Substitutions in a minibinder against a transglutaminase-like protein

The target was a transglutaminase-like domain-containing protein from Rhodobacterales. Its site spanned helices, strands and loops, where tryptophans and aliphatic side chains lay beside several arginines.

Target sequence: MAVDPVQASLNGRFTYRPDRGESWRILTGEDPVEGDCEDYALTLIWLYEARSMLRFWWGLITLKYVLWHCTGPGGGGHVVVWCRGRGWTDNIQRKMVPNLPPTYRRRFPYILPTLLLKFGLRPLLSRR

Starting minibinder, 75 residues: PSAEEFMLLFKAADIAGAAFNEAYAEGGELPMDRALEIFEKRIKKVEKIDPKLGAAARKVYKLLREIFEEIDRSQ

Here is the predicted structure of the unmutated complex.
Amino acid sequence: MAVDPVQASLNGRFTYRPDRGESWRILTGEDPVEGDCEDYALTLIWLYEARSMLRFWWGLITLKYVLWHCTGPGGGGHVVVWCRGRGWTDNIQRKMVPNLPPTYRRRFPYILPTLLLKFGLRPLLSRR
Amino acid sequence: PSAEEFMLLFKAADIAGAAFNEAYAEGGELPMDRALEIFEKRIKKVEKIDPKLGAAARKVYKLLREIFEEIDRSQ
């Protein structure tokens, strides 16, 4: 199956760079961008949601997209995303696949509070 | 979504996250059935105090249950 135009566009300008930072980012530039596996996943979701932060967060809240921590094909920590009605993808596959390949070992989902911690928005949650 | 609805869903997700953390702490793994059980227990406490938050949390619970079953089948 062909890679959709949105993912294809990101693939064409994304270069993997491991990042030791604890915060995750959406890579909003149109130029070549560099990021880690989580940056790829977040940016892809944001692009699918027409670059709208409201639609992006709504997709995460309603579980249209679920980020998942796993042991990747190389045996290290890795982030993949499940997209409702579409399948699984990440910066390694760079396309939607219907099933997570057996070389990945799925560990735990990143639910909304964990995502906010990774974005550095924890104080908003601590107020309630 | 309204600002109130958005904030209720954020708070509901926080309750879910605390339940998941508790389930993980019990065995060093995250058994989803146990995490959902703990989440429901916490919802029951919250809905007595804040019915709107409780209702939002029950929507999150139902959605988590349905989606994670679908996710499990996709592997």
């Amino acid at each position: 199956m062909a890679v959709d135009p949105v993912q294809a566009s990101l693939n064409g300008r994304f270069t993997y760079r491991p990042d030791r930072g604890e915060s995750w980012r959406i890579l909003t530039g149109e130029d070549p961008v560099e990021g880690d596996c989580e940056d790829y996943a977040l940016t892809l979701i944001w692009l699918y949601e027409a670059r709208s932060m409201l639609r992006f967060w709504w997709g995460l809240i309603t579980l249209k997209y679920v980020l998942w921590h796993c042991t990747g094909p190389g045996g290290g920590g890795h982030v993949v995303v499940w997209c409702r009605g579409r399948g699984w993808t990440d910066n390694i596959q760079r396309k939607m696949v219907p099933n997570l390949p057996p070389t990945y070992r799925r560990r735990f989902p990143y639910i909304l509070p964990t995502l906010l911690l990774k974005f550095g928005l924890r104080p908003l949650l601590s107020r309630r | 979504p309204s600002a109130e609805e958005f904030m209720l869903l954020f708070k509901a997700a926080d309750i879910a996250g605390a339940a998941f953390n508790e389930a993980y702490a019990e065995g060093g793994e995250l058994p989803m059935d146990r995490a959902l059980e703990i989440f429901e227990k916490r919802i029951k406490k919250v809905e007595k105090i804040d019915p709107k938050l409780g209702a939002a949390a029950r929507k999150v619970y139902k959605l988590l249950r349905e989606i994670f079953e679908e996710i499990d089948r996709s592997q």

All structures and effects on binding were computed, and none was tested by experiment. Each candidate was made from the template, the best design up to that point, and compared with it.

If Phe10Leu was made in the binder's first helix, predicted binding was comparable. Neither this candidate nor the starting design could be placed reliably on the target, so contacts offered no explanation, and the template stayed.

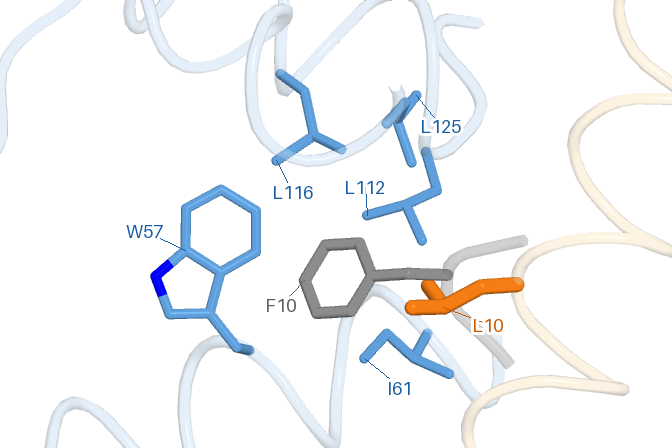
Phe10Leu near target Trp57, Ile61, Leu112 and Leu116, with the old side chain gray, the new one orange and target residues blue. The close-ups each come from a single predicted structure, whose polar contacts are dashed; the discussion ignores those that don't recur across predictions.

Introducing Phe68Arg into the third helix lowered the predicted affinity. A charged side chain replaced an aromatic ring, but the binding arrangement remained uncertain, and so did the cause. Phe68 was retained.

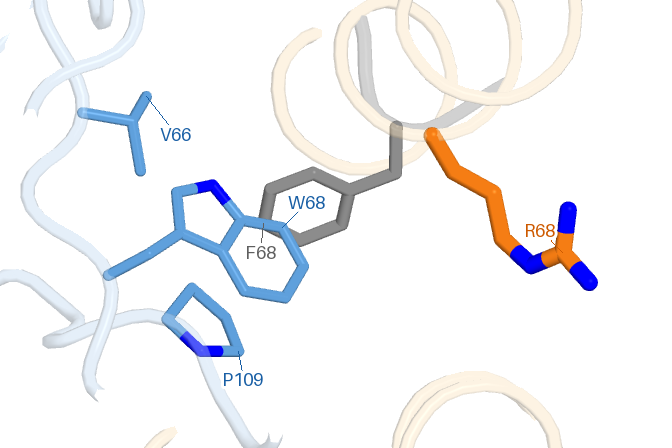
Phe68Arg with target Val66, Trp68 and Pro109.

Next came Phe10His, for which modeled affinity fell. Histidine is more polar than phenylalanine or leucine, which suggested a preference for a hydrophobic residue here, although no dependable complex was available to check this. The template was unchanged.

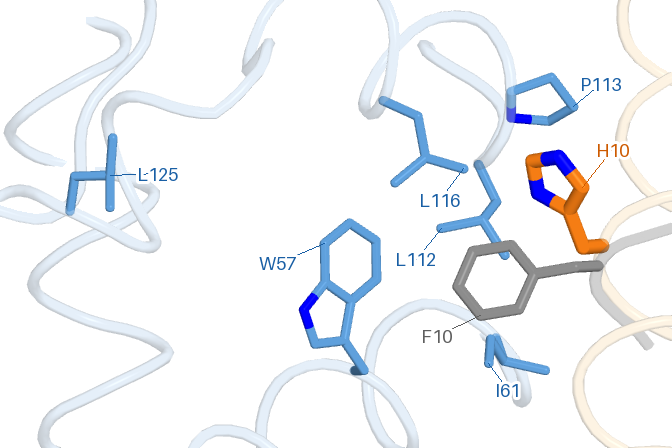
Phe10His with target Trp57, Ile61, Leu112 and Leu116.

With Ile67Thr in the third helix, binding was expected to be far better. The binder now took a well-defined position, with Thr67 against target Leu63 and Trp82 and hydrogen-bonded to target Arg84. Threonine is branched like isoleucine but carries a hydroxyl, which plausibly suited a spot where nonpolar surface met an arginine. This candidate became the template.

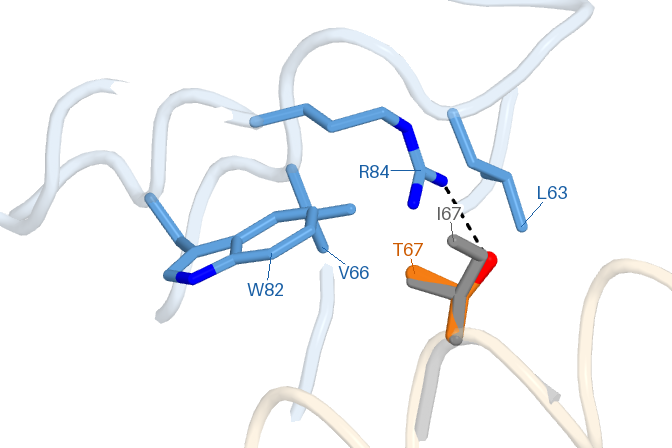
Ile67Thr with target Leu63, Val66, Trp82 and Arg84.

Introducing Leu63Phe + Phe68Asn lowered the computed affinity. At binder position 63, either side chain lay against target Thr62 and Leu63. Binder Phe68 had rested on target Trp68 and Pro109, whereas asparagine only grazed Trp68. The binder's N-terminal region also lost contacts with target Trp58 and Ile61, though its Ser74 backbone gained a hydrogen bond to target Trp88. Reduced nonpolar packing was a likely cause, but this candidate could not separate the two substitutions. Both were dropped.

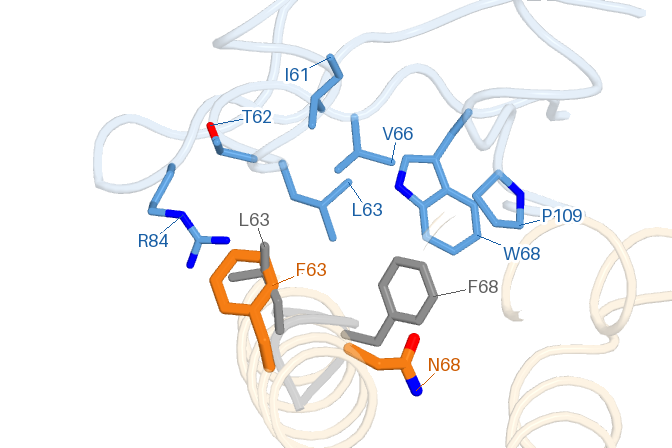
Leu63Phe + Phe68Asn with target Thr62, Leu63, Trp68 and Pro109.

For Val60Gln, in the third helix, predicted affinity rose relative to the template. Valine had made no consistent target contact, while the longer glutamine hydrogen-bonded to the backbone of target Ile61. Binder Ala13 also came against Ile61. These gains apparently outweighed the loss of binder Glu29's salt bridge to target Arg107 and of packing by binder Phe20 and Leu30 on target Pro109 and Phe108, respectively. Gln60 was carried forward.

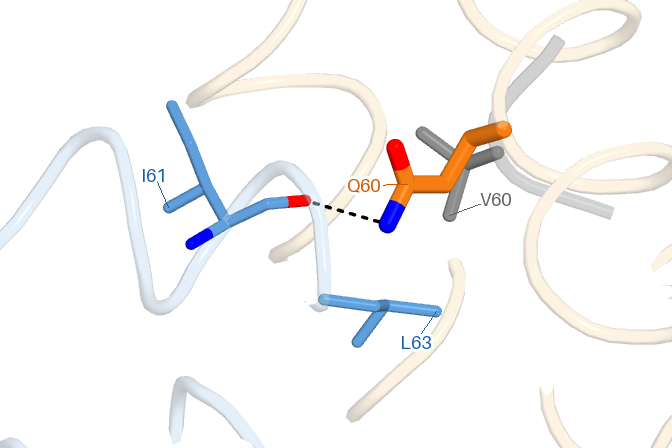
Val60Gln with target Ile61 and Leu63.

If Glu70Tyr was made in the same helix, binding was predicted to be comparable. Tyrosine kept the contact with target Trp82 but gave up the salt bridge to Arg84, and binder Ser74 lost a hydrogen bond to target Trp88. The salt bridge therefore seemed dispensable, or was offset by other packing. The template kept Glu70.

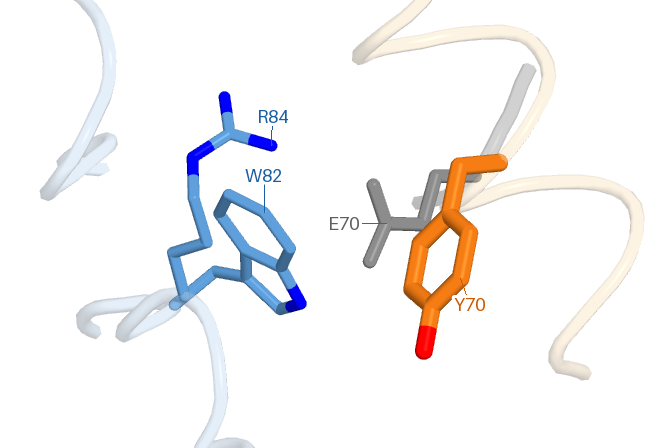
Glu70Tyr with target Trp82 and Arg84.

Introducing Phe6Ile + Thr67Gly sharply lowered the predicted affinity. In the first helix, isoleucine still met target Leu54 and Trp58. Glycine, however, lost threonine's hydrogen bond to target Arg84 and its contact with target Leu63, and only brushed Trp82. Since glycine also tends to destabilize helices, it was the likelier cause, though neither substitution was tested alone. The pair was discarded.

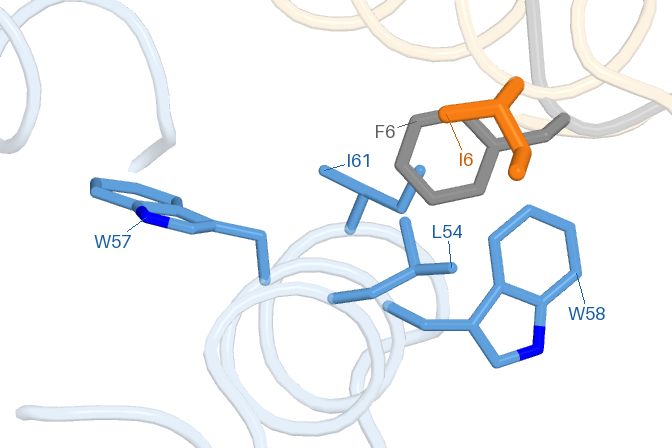
Phe6Ile with target Leu54, Trp57, Trp58 and Ile61.

The next candidate carried Arg73Tyr, and its modeled affinity was neither raised nor lowered. Near the end of the third helix, arginine had only skimmed target Asn99, and tyrosine found no lasting partner. The position seemed peripheral, and Arg73 stayed.

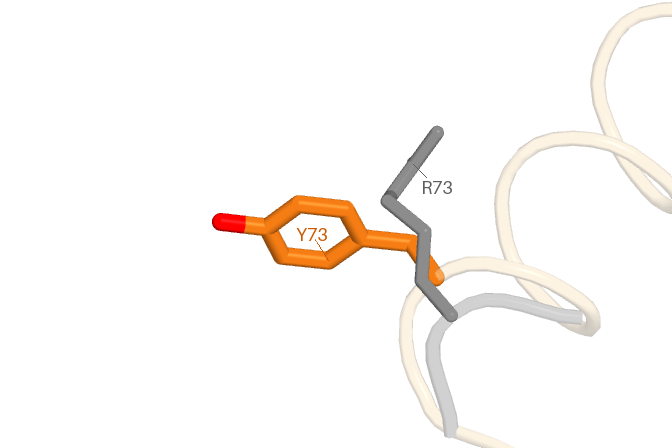
Arg73Tyr on the binder, with no target residue near enough to be drawn.

When Leu63Phe was made alone, predicted binding was poorer. The binder's leucine had touched target Thr62 and Leu63, whereas the ring reached only Thr62. New contacts elsewhere, including a salt bridge from binder Glu29 to target Arg105, did not compensate. The bulkier side chain may have fitted this spot less well, and leucine was retained.

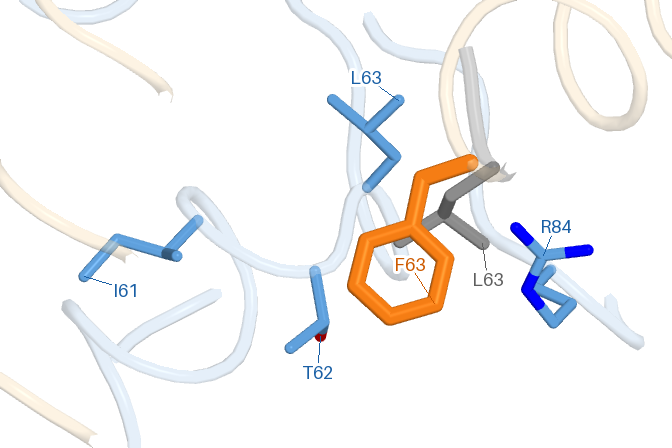
Binder Leu63Phe with target Ile61, Thr62, Leu63 and Arg84.

Introducing Asp14Leu + Phe20Val into the first helix raised the predicted affinity. Aspartate had made only glancing contact with target Leu112, Pro113 and Leu125, while leucine settled against Leu112 and Pro113. Binder Phe20 had leaned on target Ile111, which the smaller valine scarcely reached. Replacing a charge beside a hydrophobic patch was a reasonable explanation, but the share of each substitution remained unknown. Both entered the template.

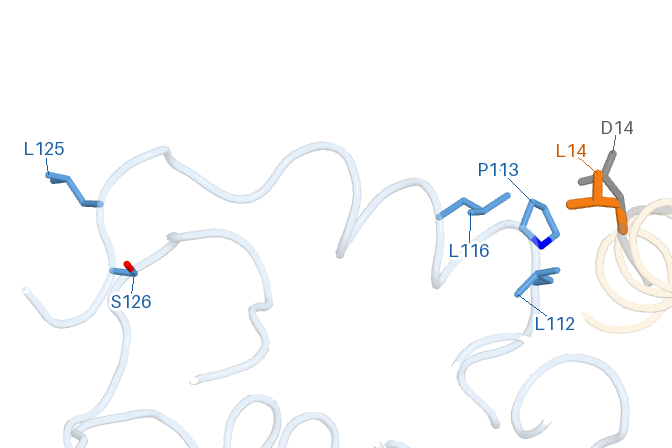
Asp14Leu with target Leu112, Pro113, Leu116 and Leu125.

In the case of Ile71Tyr, computed affinity was lowered. This third-helix isoleucine had nestled among target Val66, Trp68, Trp82 and Trp88. Tyrosine kept the tryptophan contacts and hydrogen-bonded to Trp68, but no longer met Val66. Binder Thr67 also parted from target Leu63, and binder Phe68 from target Trp68 and Pro109. The large ring probably unsettled its neighbors, and it was not kept.

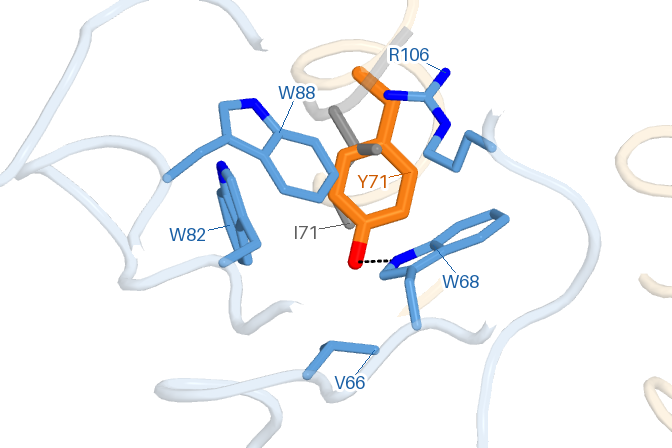
Ile71Tyr with target Val66, Trp68, Trp82 and Trp88.

If Ile71Val was made instead, binding was expected to be comparable. Valine met the same tryptophans and touched target Arg106 in place of Val66. Binder Phe68 lost the same contacts as with tyrosine, so that loss alone could not explain tyrosine's result. Added bulk or the disturbance at binder Thr67 fitted the comparison better. Ile71 remained.

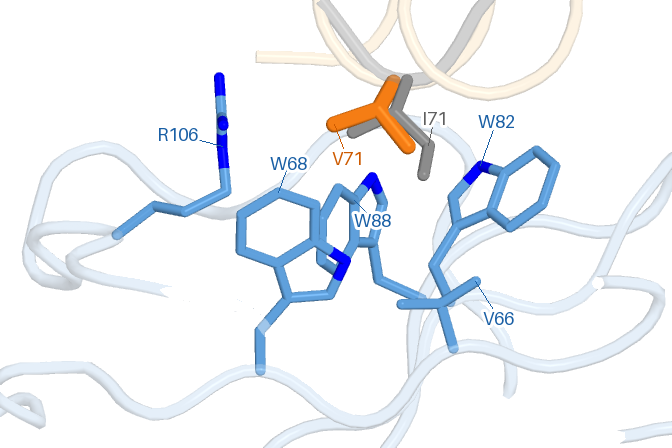
Ile71Val with target Val66, Trp68, Trp82, Trp88 and Arg106.

Introducing Leu9Thr into the first helix kept the predicted affinity about level. Threonine preserved the contact with target Trp58 and added one with Ile61, while binder Glu5 also reached Trp58. These extra contacts brought no evident benefit, and the template kept Leu9.

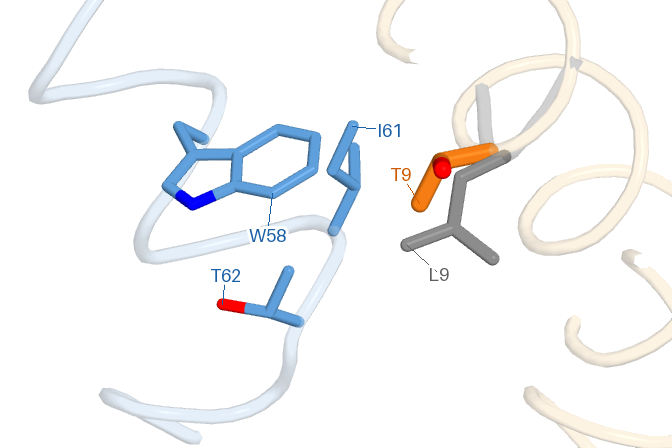
Leu9Thr with target Trp58, Ile61 and Thr62.

Phe10Leu then recurred on the current template, and modeled affinity was essentially unchanged. Phenylalanine had spanned target Ile61, Leu112 and Leu116, whereas leucine met only Ile61. Together with the earlier histidine result, this suggested that hydrophobic character mattered more than reach. Phe10 stayed.

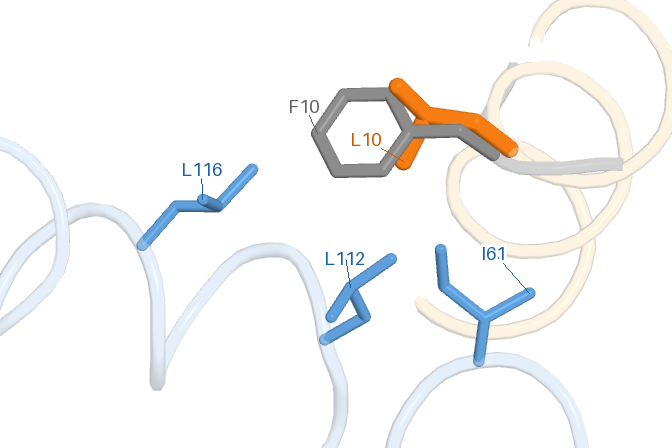
Phe10Leu with target Ile61, Leu112 and Leu116.

If Tyr24Leu + Phe68Arg were made together, predicted binding was poorer. Tyr24, in the binder's first helix, had covered target Phe108 and Pro109, but leucine kept only Phe108. Arginine gave up Phe68's packing against target Trp68 and Pro109 and found no stable partner. A new salt bridge from binder Glu70 to target Arg84 did not make up the difference. Phe68Arg alone had also fared worse in the starting design, so it probably contributed, while the effect of Tyr24Leu was unresolved. Neither was adopted.

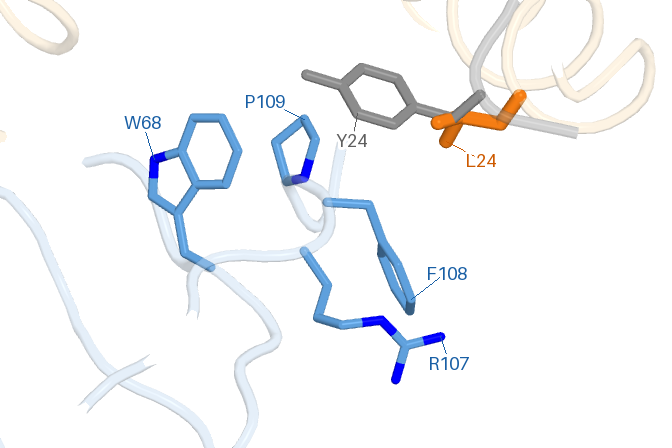
Tyr24Leu with target Trp68, Arg107, Phe108 and Pro109.

The best design overall carried Asp14Leu + Phe20Val + Val60Gln + Ile67Thr. It had a confidently modeled interface and was predicted to bind far better than the starting design.

Final sequence: PSAEEFMLLFKAALIAGAAVNEAYAEGGELPMDRALEIFEKRIKKVEKIDPKLGAAARKQYKLLRETFEEIDRSQ

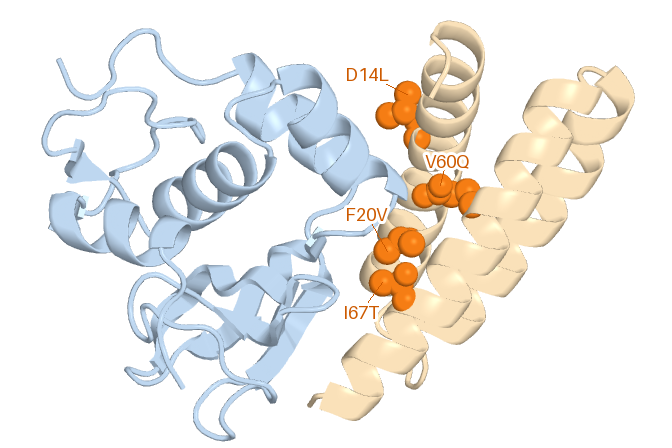
The whole final complex, with the target pale blue, the binder pale orange and side chains that differ from the start as orange spheres.

The predictions favored a binder that presented its first and third helices, with hydrophobic packing and well-placed hydrogen bonds. On the third helix, the clearest preference was threonine at position 67, beside target Trp82 and Arg84, supported by glutamine at 60 to reach the target's Ile61 backbone. The models also favored leucine at 63, phenylalanine at 68 against target Trp68 and Pro109, and isoleucine or valine at 71 among the target's tryptophans.

On the first helix, they favored phenylalanine or leucine at 10, and leucine at 14 against target Leu112 and Pro113, the latter tested only with valine at 20. Binder Phe6 and Tyr24 extended the packing at either end, while positions 9, 70 and 73 tolerated the substitutions tried. The predictions argued against histidine at 10, aromatic bulk at 63 or 71, polar or charged residues at 68 and, probably, glycine at 67.